A minibinder against pyrrolidone-carboxylate peptidase, mutant by mutant

The starting design was a helical minibinder of 94 residues, modelled with its first and fourth helices against a mostly loop-covered surface of pyrrolidone-carboxylate peptidase from Eubacterium. All structures and binding outcomes here came from computation, not experiment.

Target sequence: MKTLYVGFKGIHNSSNKLVRNLQGEKYFLTNSFEGLKRDIENLVGEYEQVYMFGLDKALKDSVRIEKCAEKDGERIYTQMQLSGIEECLKNNAIPYSVSHNSTHYLCNEAYFYMLKKMNGHVVFVHIPSTKNLTEEMLQKLVLVFEQKG

Starting binder sequence: LRRLERFFDRVLDLYIDFFDMKQRGPVTPEDIREVEEAFERIARSFGFGELIDAYRAFVAANAGIDPAEVLLEFLDRVLDRFEQEIRRRRRRLQ

Modelled complex:
Amino acid sequence: MKTLYVGFKGIHNSSNKLVRNLQGEKYFLTNSFEGLKRDIENLVGEYEQVYMFGLDKALKDSVRIEKCAEKDGERIYTQMQLSGIEECLKNNAIPYSVSHNSTHYLCNEAYFYMLKKMNGHVVFVHIPSTKNLTEEMLQKLVLVFEQKG
Amino acid sequence: LRRLERFFDRVLDLYIDFFDMKQRGPVTPEDIREVEEAFERIARSFGFGELIDAYRAFVAANAGIDPAEVLLEFLDRVLDRFEQEIRRRRRRLQ
């Protein structure tokens, strides 16, 4: 199975830190609406699944799985099965939630464009900032997503 | 060492806050100026006023790039520099 791991540029962005610690193919998005759109349009390669990560300042010790993204009245849901990821998170004692509402802002647009490009074979996971993402939690997340990757 | 760590912590807060602001949609020139002024105050208060000049040079070198992206990139570089210096000083104390 060919997996792509996606985070955002900036070595002090937690999504960047997590993705740098994963084994596999990696892609880092520009931190602007126009730039990330271009990055996703320019992405080449065929992947069976994509894991995207973004930081959320409000998260402390948990992650949030995003089921969908929405743009211009169009809502696209992930076609990836979440039960395996949820089981792995539980087995590693990582609190999590699943959001049924679209996220907003930069992360939502990145997710939307990737979902369109990859025919829904994408899941986006919000993670805590580097202030809250402990080394222990980081290593647990690596185990979770490399097991599913 | 503690001074460097506190500076790093304050700039990291600003970086996270600014990234959250960018996540909420396109930022205005006023939003950018507020973050710039906050960085300038932090830099001056910790005795790193030279970073203000470095920022202005960085902006000039990156004319034509989205100013919010330029500011975010600059803050990331400051954090990287100070993290490396903090690690270096900690090793010397061991």

Along binder helix 1, D9, L12 and D13 met target K131, I16 lay against target K57, S129 and K131, and D17 and D20 flanked target K57. Further on, binder F19, K22 and Q23 reached target N31, L55, L106 and C107. Helix 4 faced the target's G10–H12 loop with D76, L79, D80 and E83, while binder F8 and Y15 also touched target H12.

Mutations always refer to the binder. Each mutant was made from, and compared with, the best design so far, which I call the baseline.

1. After D80N and E83D, predicted binding remained comparable. On helix 4, N80 traded contact with target I11 for a hydrogen bond to H12. The shorter D83 still touched target H12 but no longer hydrogen-bonded to it, and binder D76 also lost a bond to that histidine. Gains and losses may have cancelled, and the baseline stayed.

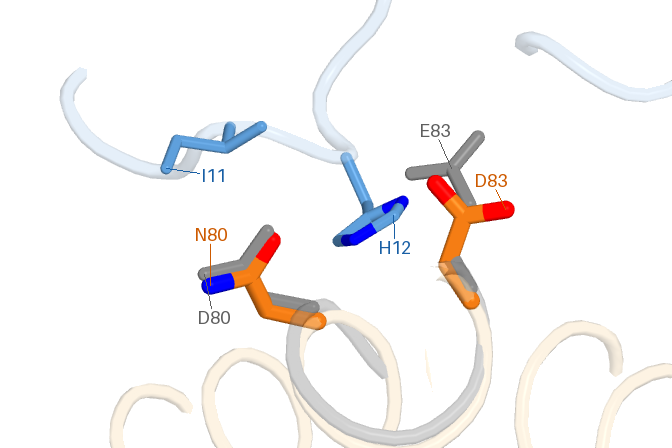
D80N and E83D beside target I11 and H12, with old side chains in gray, new ones in orange and target residues in blue. In every panel, a dashed line is a polar contact in that particular model; the discussion ignores those that don't recur across predictions.

2. For R24L with D76Q, predicted affinity fell far below the baseline. Position 24, at the end of helix 1, only grazed target Y105 either way. D76 had hydrogen-bonded to target H12 and the backbone of I11 and H12, whereas Q76 merely rested on G10. A short carboxylate suits a loop offering backbone NH groups, so the longer, neutral glutamine was the likelier culprit. New hydrogen bonds from binder D20 and D80 did not save the pair.

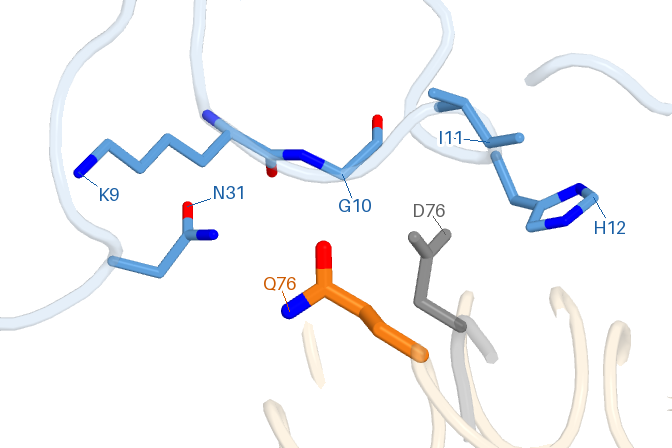
D76Q with target K9, G10, I11, H12 and N31.

3. E5L with F7A greatly improved predicted binding and became the baseline. Neither helix 1 position touched the target consistently, before or after. Binder F19 gained contact with target L106 and binder D9 lost a hydrogen bond to K131, which hardly explains so large a gain. Leucine and alanine both favor helices, so an effect on the binder's own fold was possible.

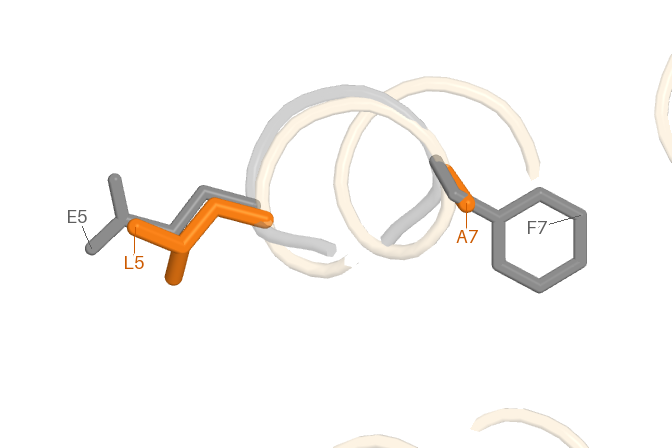
E5L and F7A, with no target residue near enough to be drawn.

4. The D66H, D76Y mutant was predicted to bind far worse and was dropped. D66, in a binder loop, had touched target S32, and D76 had held the target's G10–H12 loop. The mutant could not be placed reliably, so its contacts were unknown. A bulky, uncharged ring plausibly could not take over the aspartate's role.

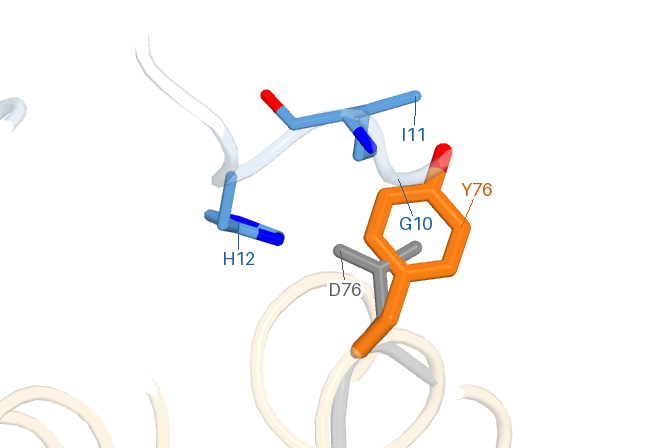
D76Y, overlaid on the earlier design's pose, with target G10, I11 and H12.

5. Introduced alone, D80Q had essentially no effect on predicted binding. The longer glutamine kept the contact with target I11 and also reached H12. Position 80 apparently did not need its charge, but the added contact brought no clear benefit, and D80 stayed.

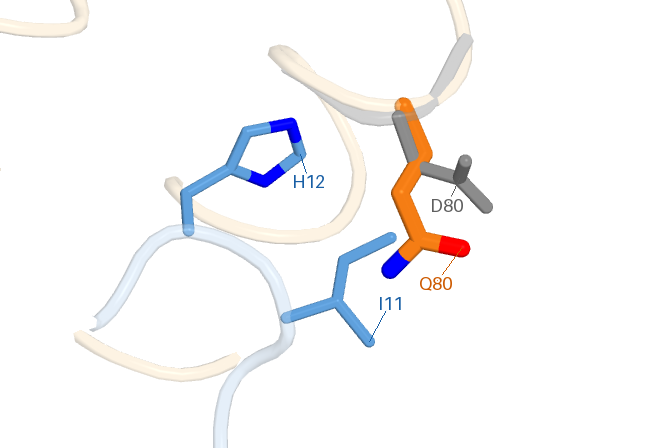
D80Q with target I11 and H12.

6. Predicted binding deteriorated sharply after D76L and L79Y, and both were discarded. These helix 4 neighbours had both engaged target H12, and the mutant gave no trustworthy binding geometry. Leucine cannot make the aspartate's side-chain hydrogen bonds, and tyrosine may have crowded the histidine. Either could have been responsible.

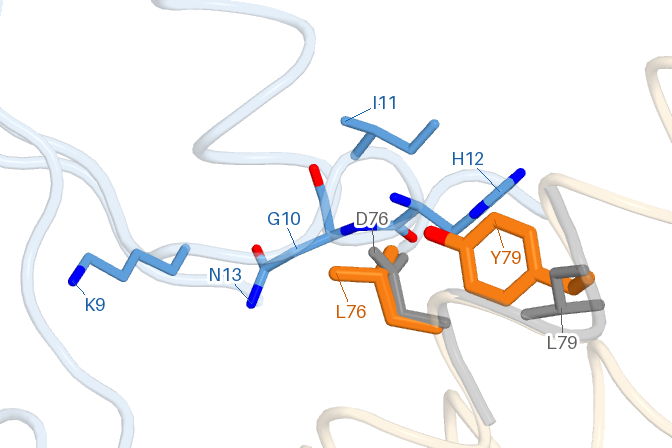
D76L and L79Y, overlaid on the earlier design's pose, with target K9 through N13.

7. With I16L and E69I, predicted affinity declined, so the baseline held. L16 kept target S129 and K131 but exchanged K57 for L55. On helix 4, I69 touched target N31 and S32 but could not keep the glutamate's hydrogen bond to S32. Binder D13, Y15 and F19 also lost contacts, suggesting that helix 1 had settled differently.

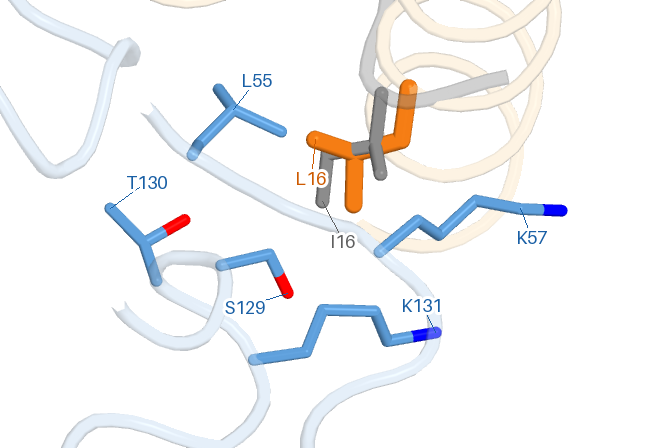
I16L with target L55, K57, S129, T130 and K131.

8. F19W with R24M improved predicted binding, and both were carried forward. W19 kept the phenylalanine's contacts with target F8, L55 and L106, reached N31, and hydrogen-bonded to the L55 backbone. An indole offers more surface plus an NH donor, which suits a hydrophobic patch with polar edges. M24 lay against target H104, whereas arginine had only brushed Y105. This mutant could not separate their contributions.

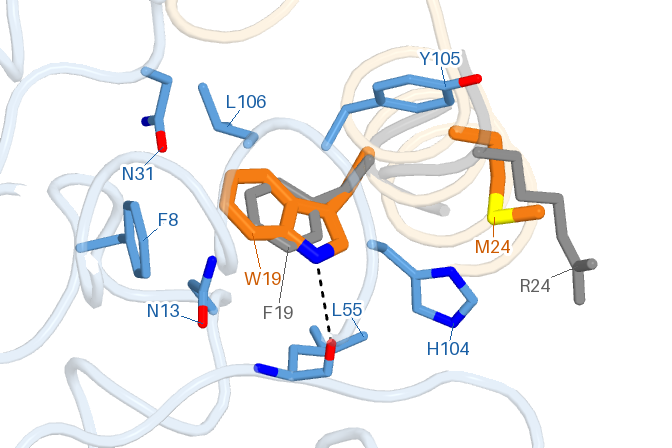
F19W and R24M with target F8, N13, N31, L55, H104, Y105 and L106.

9. The E69P mutant was expected to bind worse and was not kept. Proline still touched target S32 but lost the hydrogen bond, as isoleucine had, and it may also have strained helix 4. Binder Q23 lost its backbone hydrogen bond to target Y105 too. Both replacements of E69 were consistent with S32 preferring a polar partner.

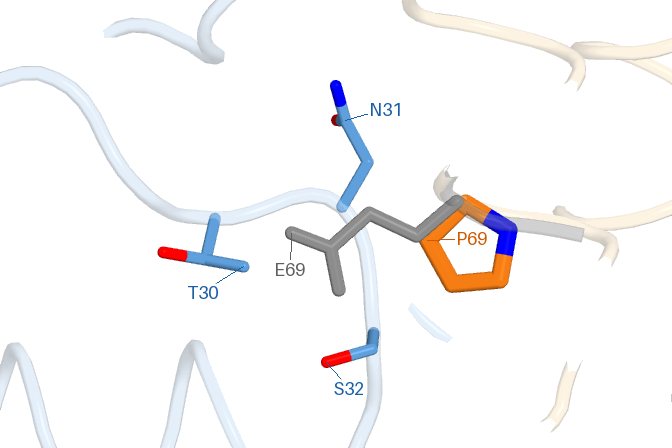
E69P with target T30, N31 and S32.

10. Introduced together, Y15S and G25W impaired predicted binding and were dropped. The helix 1 tyrosine had covered target H12 and N13, while the small serine made no lasting contact. W25, in the following loop, lay against target Y105, which glycine had hardly reached. That gain may not have repaid the lost tyrosine, or the loop may have needed glycine's flexibility.

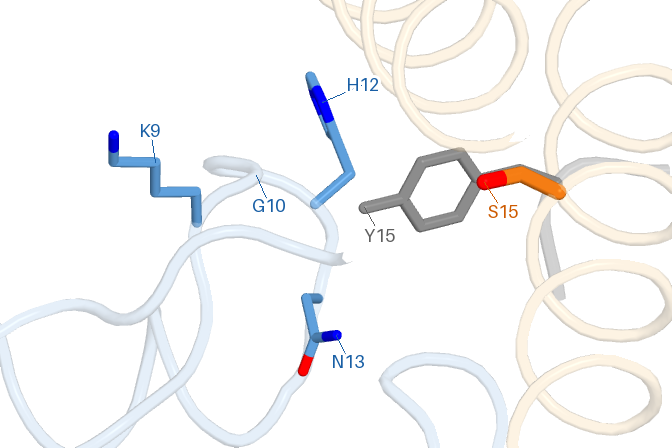
Y15S with target K9, G10, H12 and N13.

11. Predicted binding deteriorated greatly after F8Y and D76N, leaving the baseline unchanged. On helix 1, Y8 only skimmed target H12, where phenylalanine had packed. N76 kept target G10 and the bond to the I11 backbone but lost the bonds to H12, as did binder E83, although D80 gained one. Asparagine is nearly aspartate's shape, so this hinted that charge or the second acceptor oxygen mattered, though F8Y may have contributed.

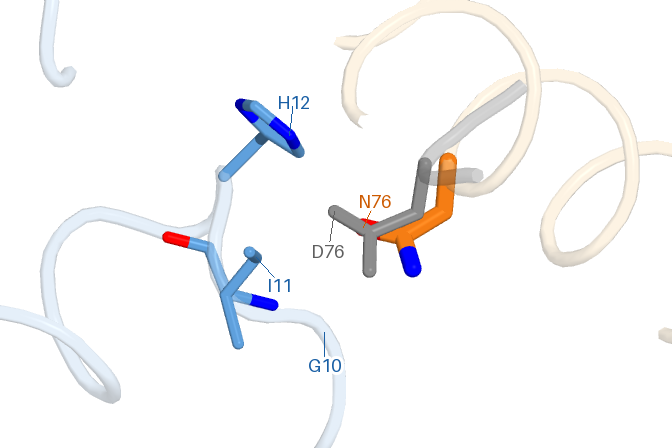
D76N with target G10, I11 and H12.

12. For Q23N, predicted affinity rose above the baseline, and the mutation was kept. Near the end of helix 1, glutamine had hydrogen-bonded to the target L55 backbone and touched H104. Asparagine gave those up, kept the backbone-to-backbone bond with target Y105, and bonded to the backbone of L106 and C107. As the only change it earned the credit, probably because the shorter amide fitted the start of that target helix.

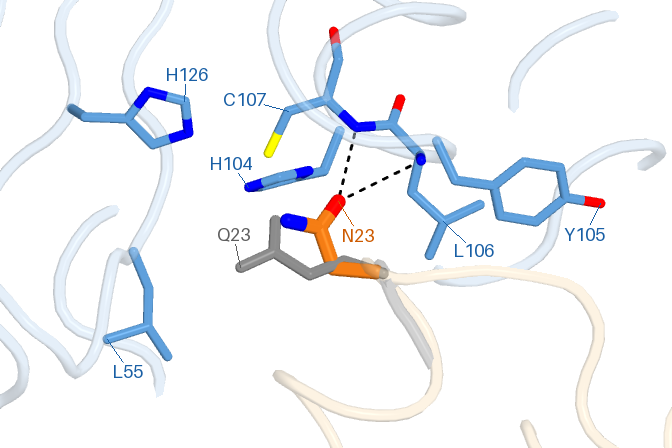
Q23N with target L55, H104, Y105, L106, C107 and H126.

13. M24R with D80Q left predicted binding about the same and was not adopted. The restored arginine left target H104 to lie against and hydrogen-bond with Y105, while Q80 again touched target I11 and H12. Since D80Q had been neutral alone, position 24 seemed tolerant, which indirectly pointed to W19 as the main gain in mutant 8.

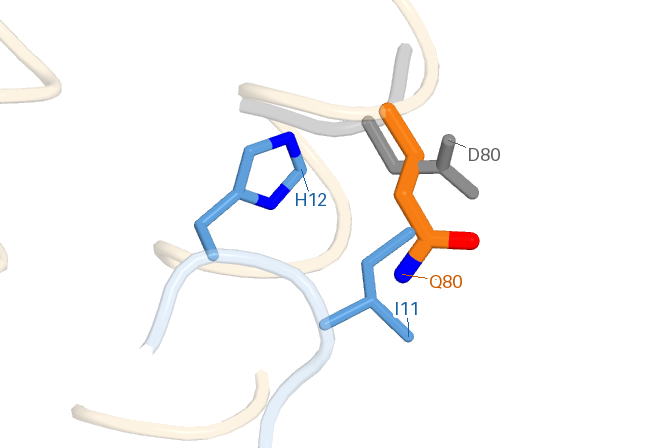
D80Q with target I11 and H12.

14. The L12F, D13N mutant was predicted to bind far worse and was discarded. On helix 1, F12 kept target K131 and added T130, but N13 offered K131 only a neutral hydrogen bond in place of a salt bridge. Binder I16 lost K131 as well. Removing the charge, adding bulk, or both may have disturbed the fit around that lysine.

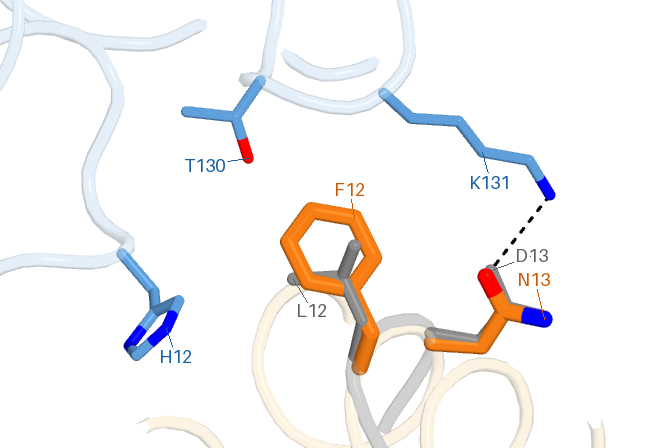
L12F and D13N with target H12, T130 and K131.

15. Introduced together, I16L and D20Y severely impaired predicted binding, so neither was kept. L16 again lost target K57, suggesting that isoleucine's branching fitted better between the two lysines. Y20 touched target K57 but could not reproduce the aspartate's salt bridge, and binder W19 lost C107. The drop exceeded that of mutant 7, perhaps because both mutations loosened the hold on K57.

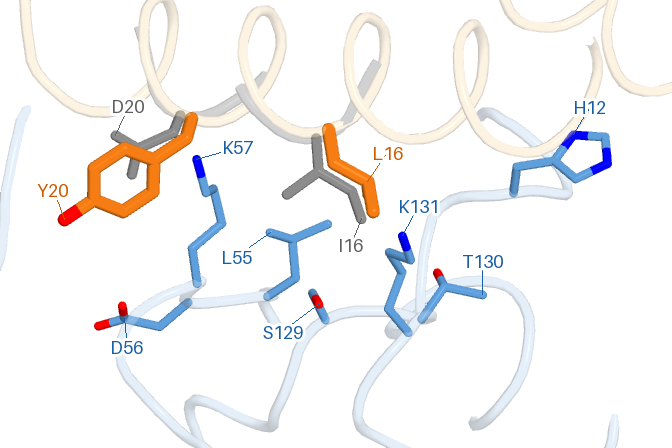
I16L and D20Y with target H12, L55, D56, K57, S129, T130 and K131.

16. Predicted binding deteriorated steeply after Y15R and L79W, and the baseline stood. Y15 and L79 had met target H12 from different helices, with Y15 also touching N13. The mutant's placement was too uncertain to read contacts from. A flexible cation may have replaced the tyrosine ring poorly, and tryptophan may have been too large at 79.

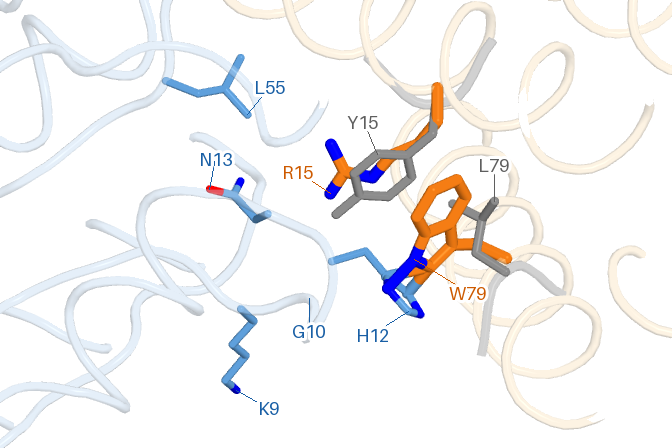
Y15R and L79W, overlaid on the earlier design's pose, with target K9, G10, H12, N13 and L55.

17. With L72M and D76I, predicted affinity declined heavily, and the pair was dropped. On helix 4, M72 touched target N31 just as leucine had. I76 lost the target's G10–H12 loop entirely and touched N31 instead. Binder Y15 swapped its H12 contact for hydrogen bonds to target N13 and N31, while D13 and I16 lost packing against K131. Losing the aspartate probably shifted the wider interface.

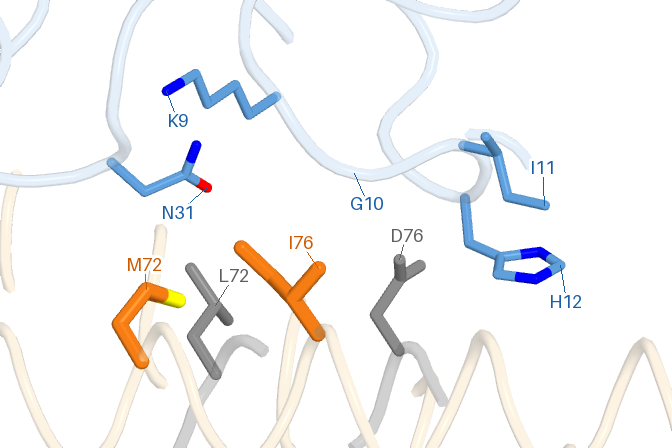
D76I and L72M with target K9, G10, I11, H12 and N31.

The best design was mutant 12, carrying E5L, F7A, F19W, Q23N and R24M. It was predicted to bind far better than the start, with a confidently modelled interface.

Final binder sequence: LRRLLRAFDRVLDLYIDFWDMKNMGPVTPEDIREVEEAFERIARSFGFGELIDAYRAFVAANAGIDPAEVLLEFLDRVLDRFEQEIRRRRRRLQ

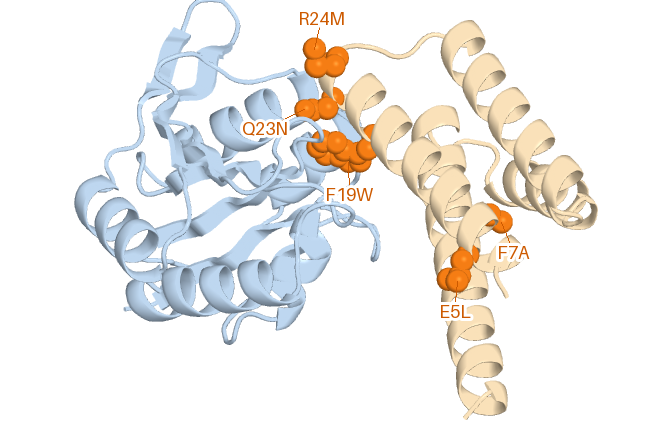
The final complex, with the target in pale blue, the binder in pale orange and side chains differing from the start as orange spheres.

The predictions favored aspartate at binder position 76, hydrogen-bonded into the target's G10–H12 loop. Every mutant replacing it, whether with an amide, an aliphatic or an aromatic side chain, fared far worse, although each carried a second mutation. Around target H12 they favored keeping binder F8, Y15 and L79, again on paired evidence. For target K57 and K131, the favored arrangement was acidic D13 and D20 with L12 and I16 packed alongside. Salt bridges from binder D9 and D17 persisted but were never tested.

Further along helix 1, the predictions favored tryptophan at 19, which ended up against target F8, L55 and C107 and hydrogen-bonded to N31, and asparagine at 23 for the target's Y105–C107 backbone. They also favored glutamate at 69 for target S32 and, away from the interface, the L5 and A7 pair. Binder positions 24, 80 and 83 looked tolerant of the changes tried. The things to avoid, by these predictions, were neutralizing the aspartates at 13, 20 and 76, placing large aromatics at 79, and putting proline at 69.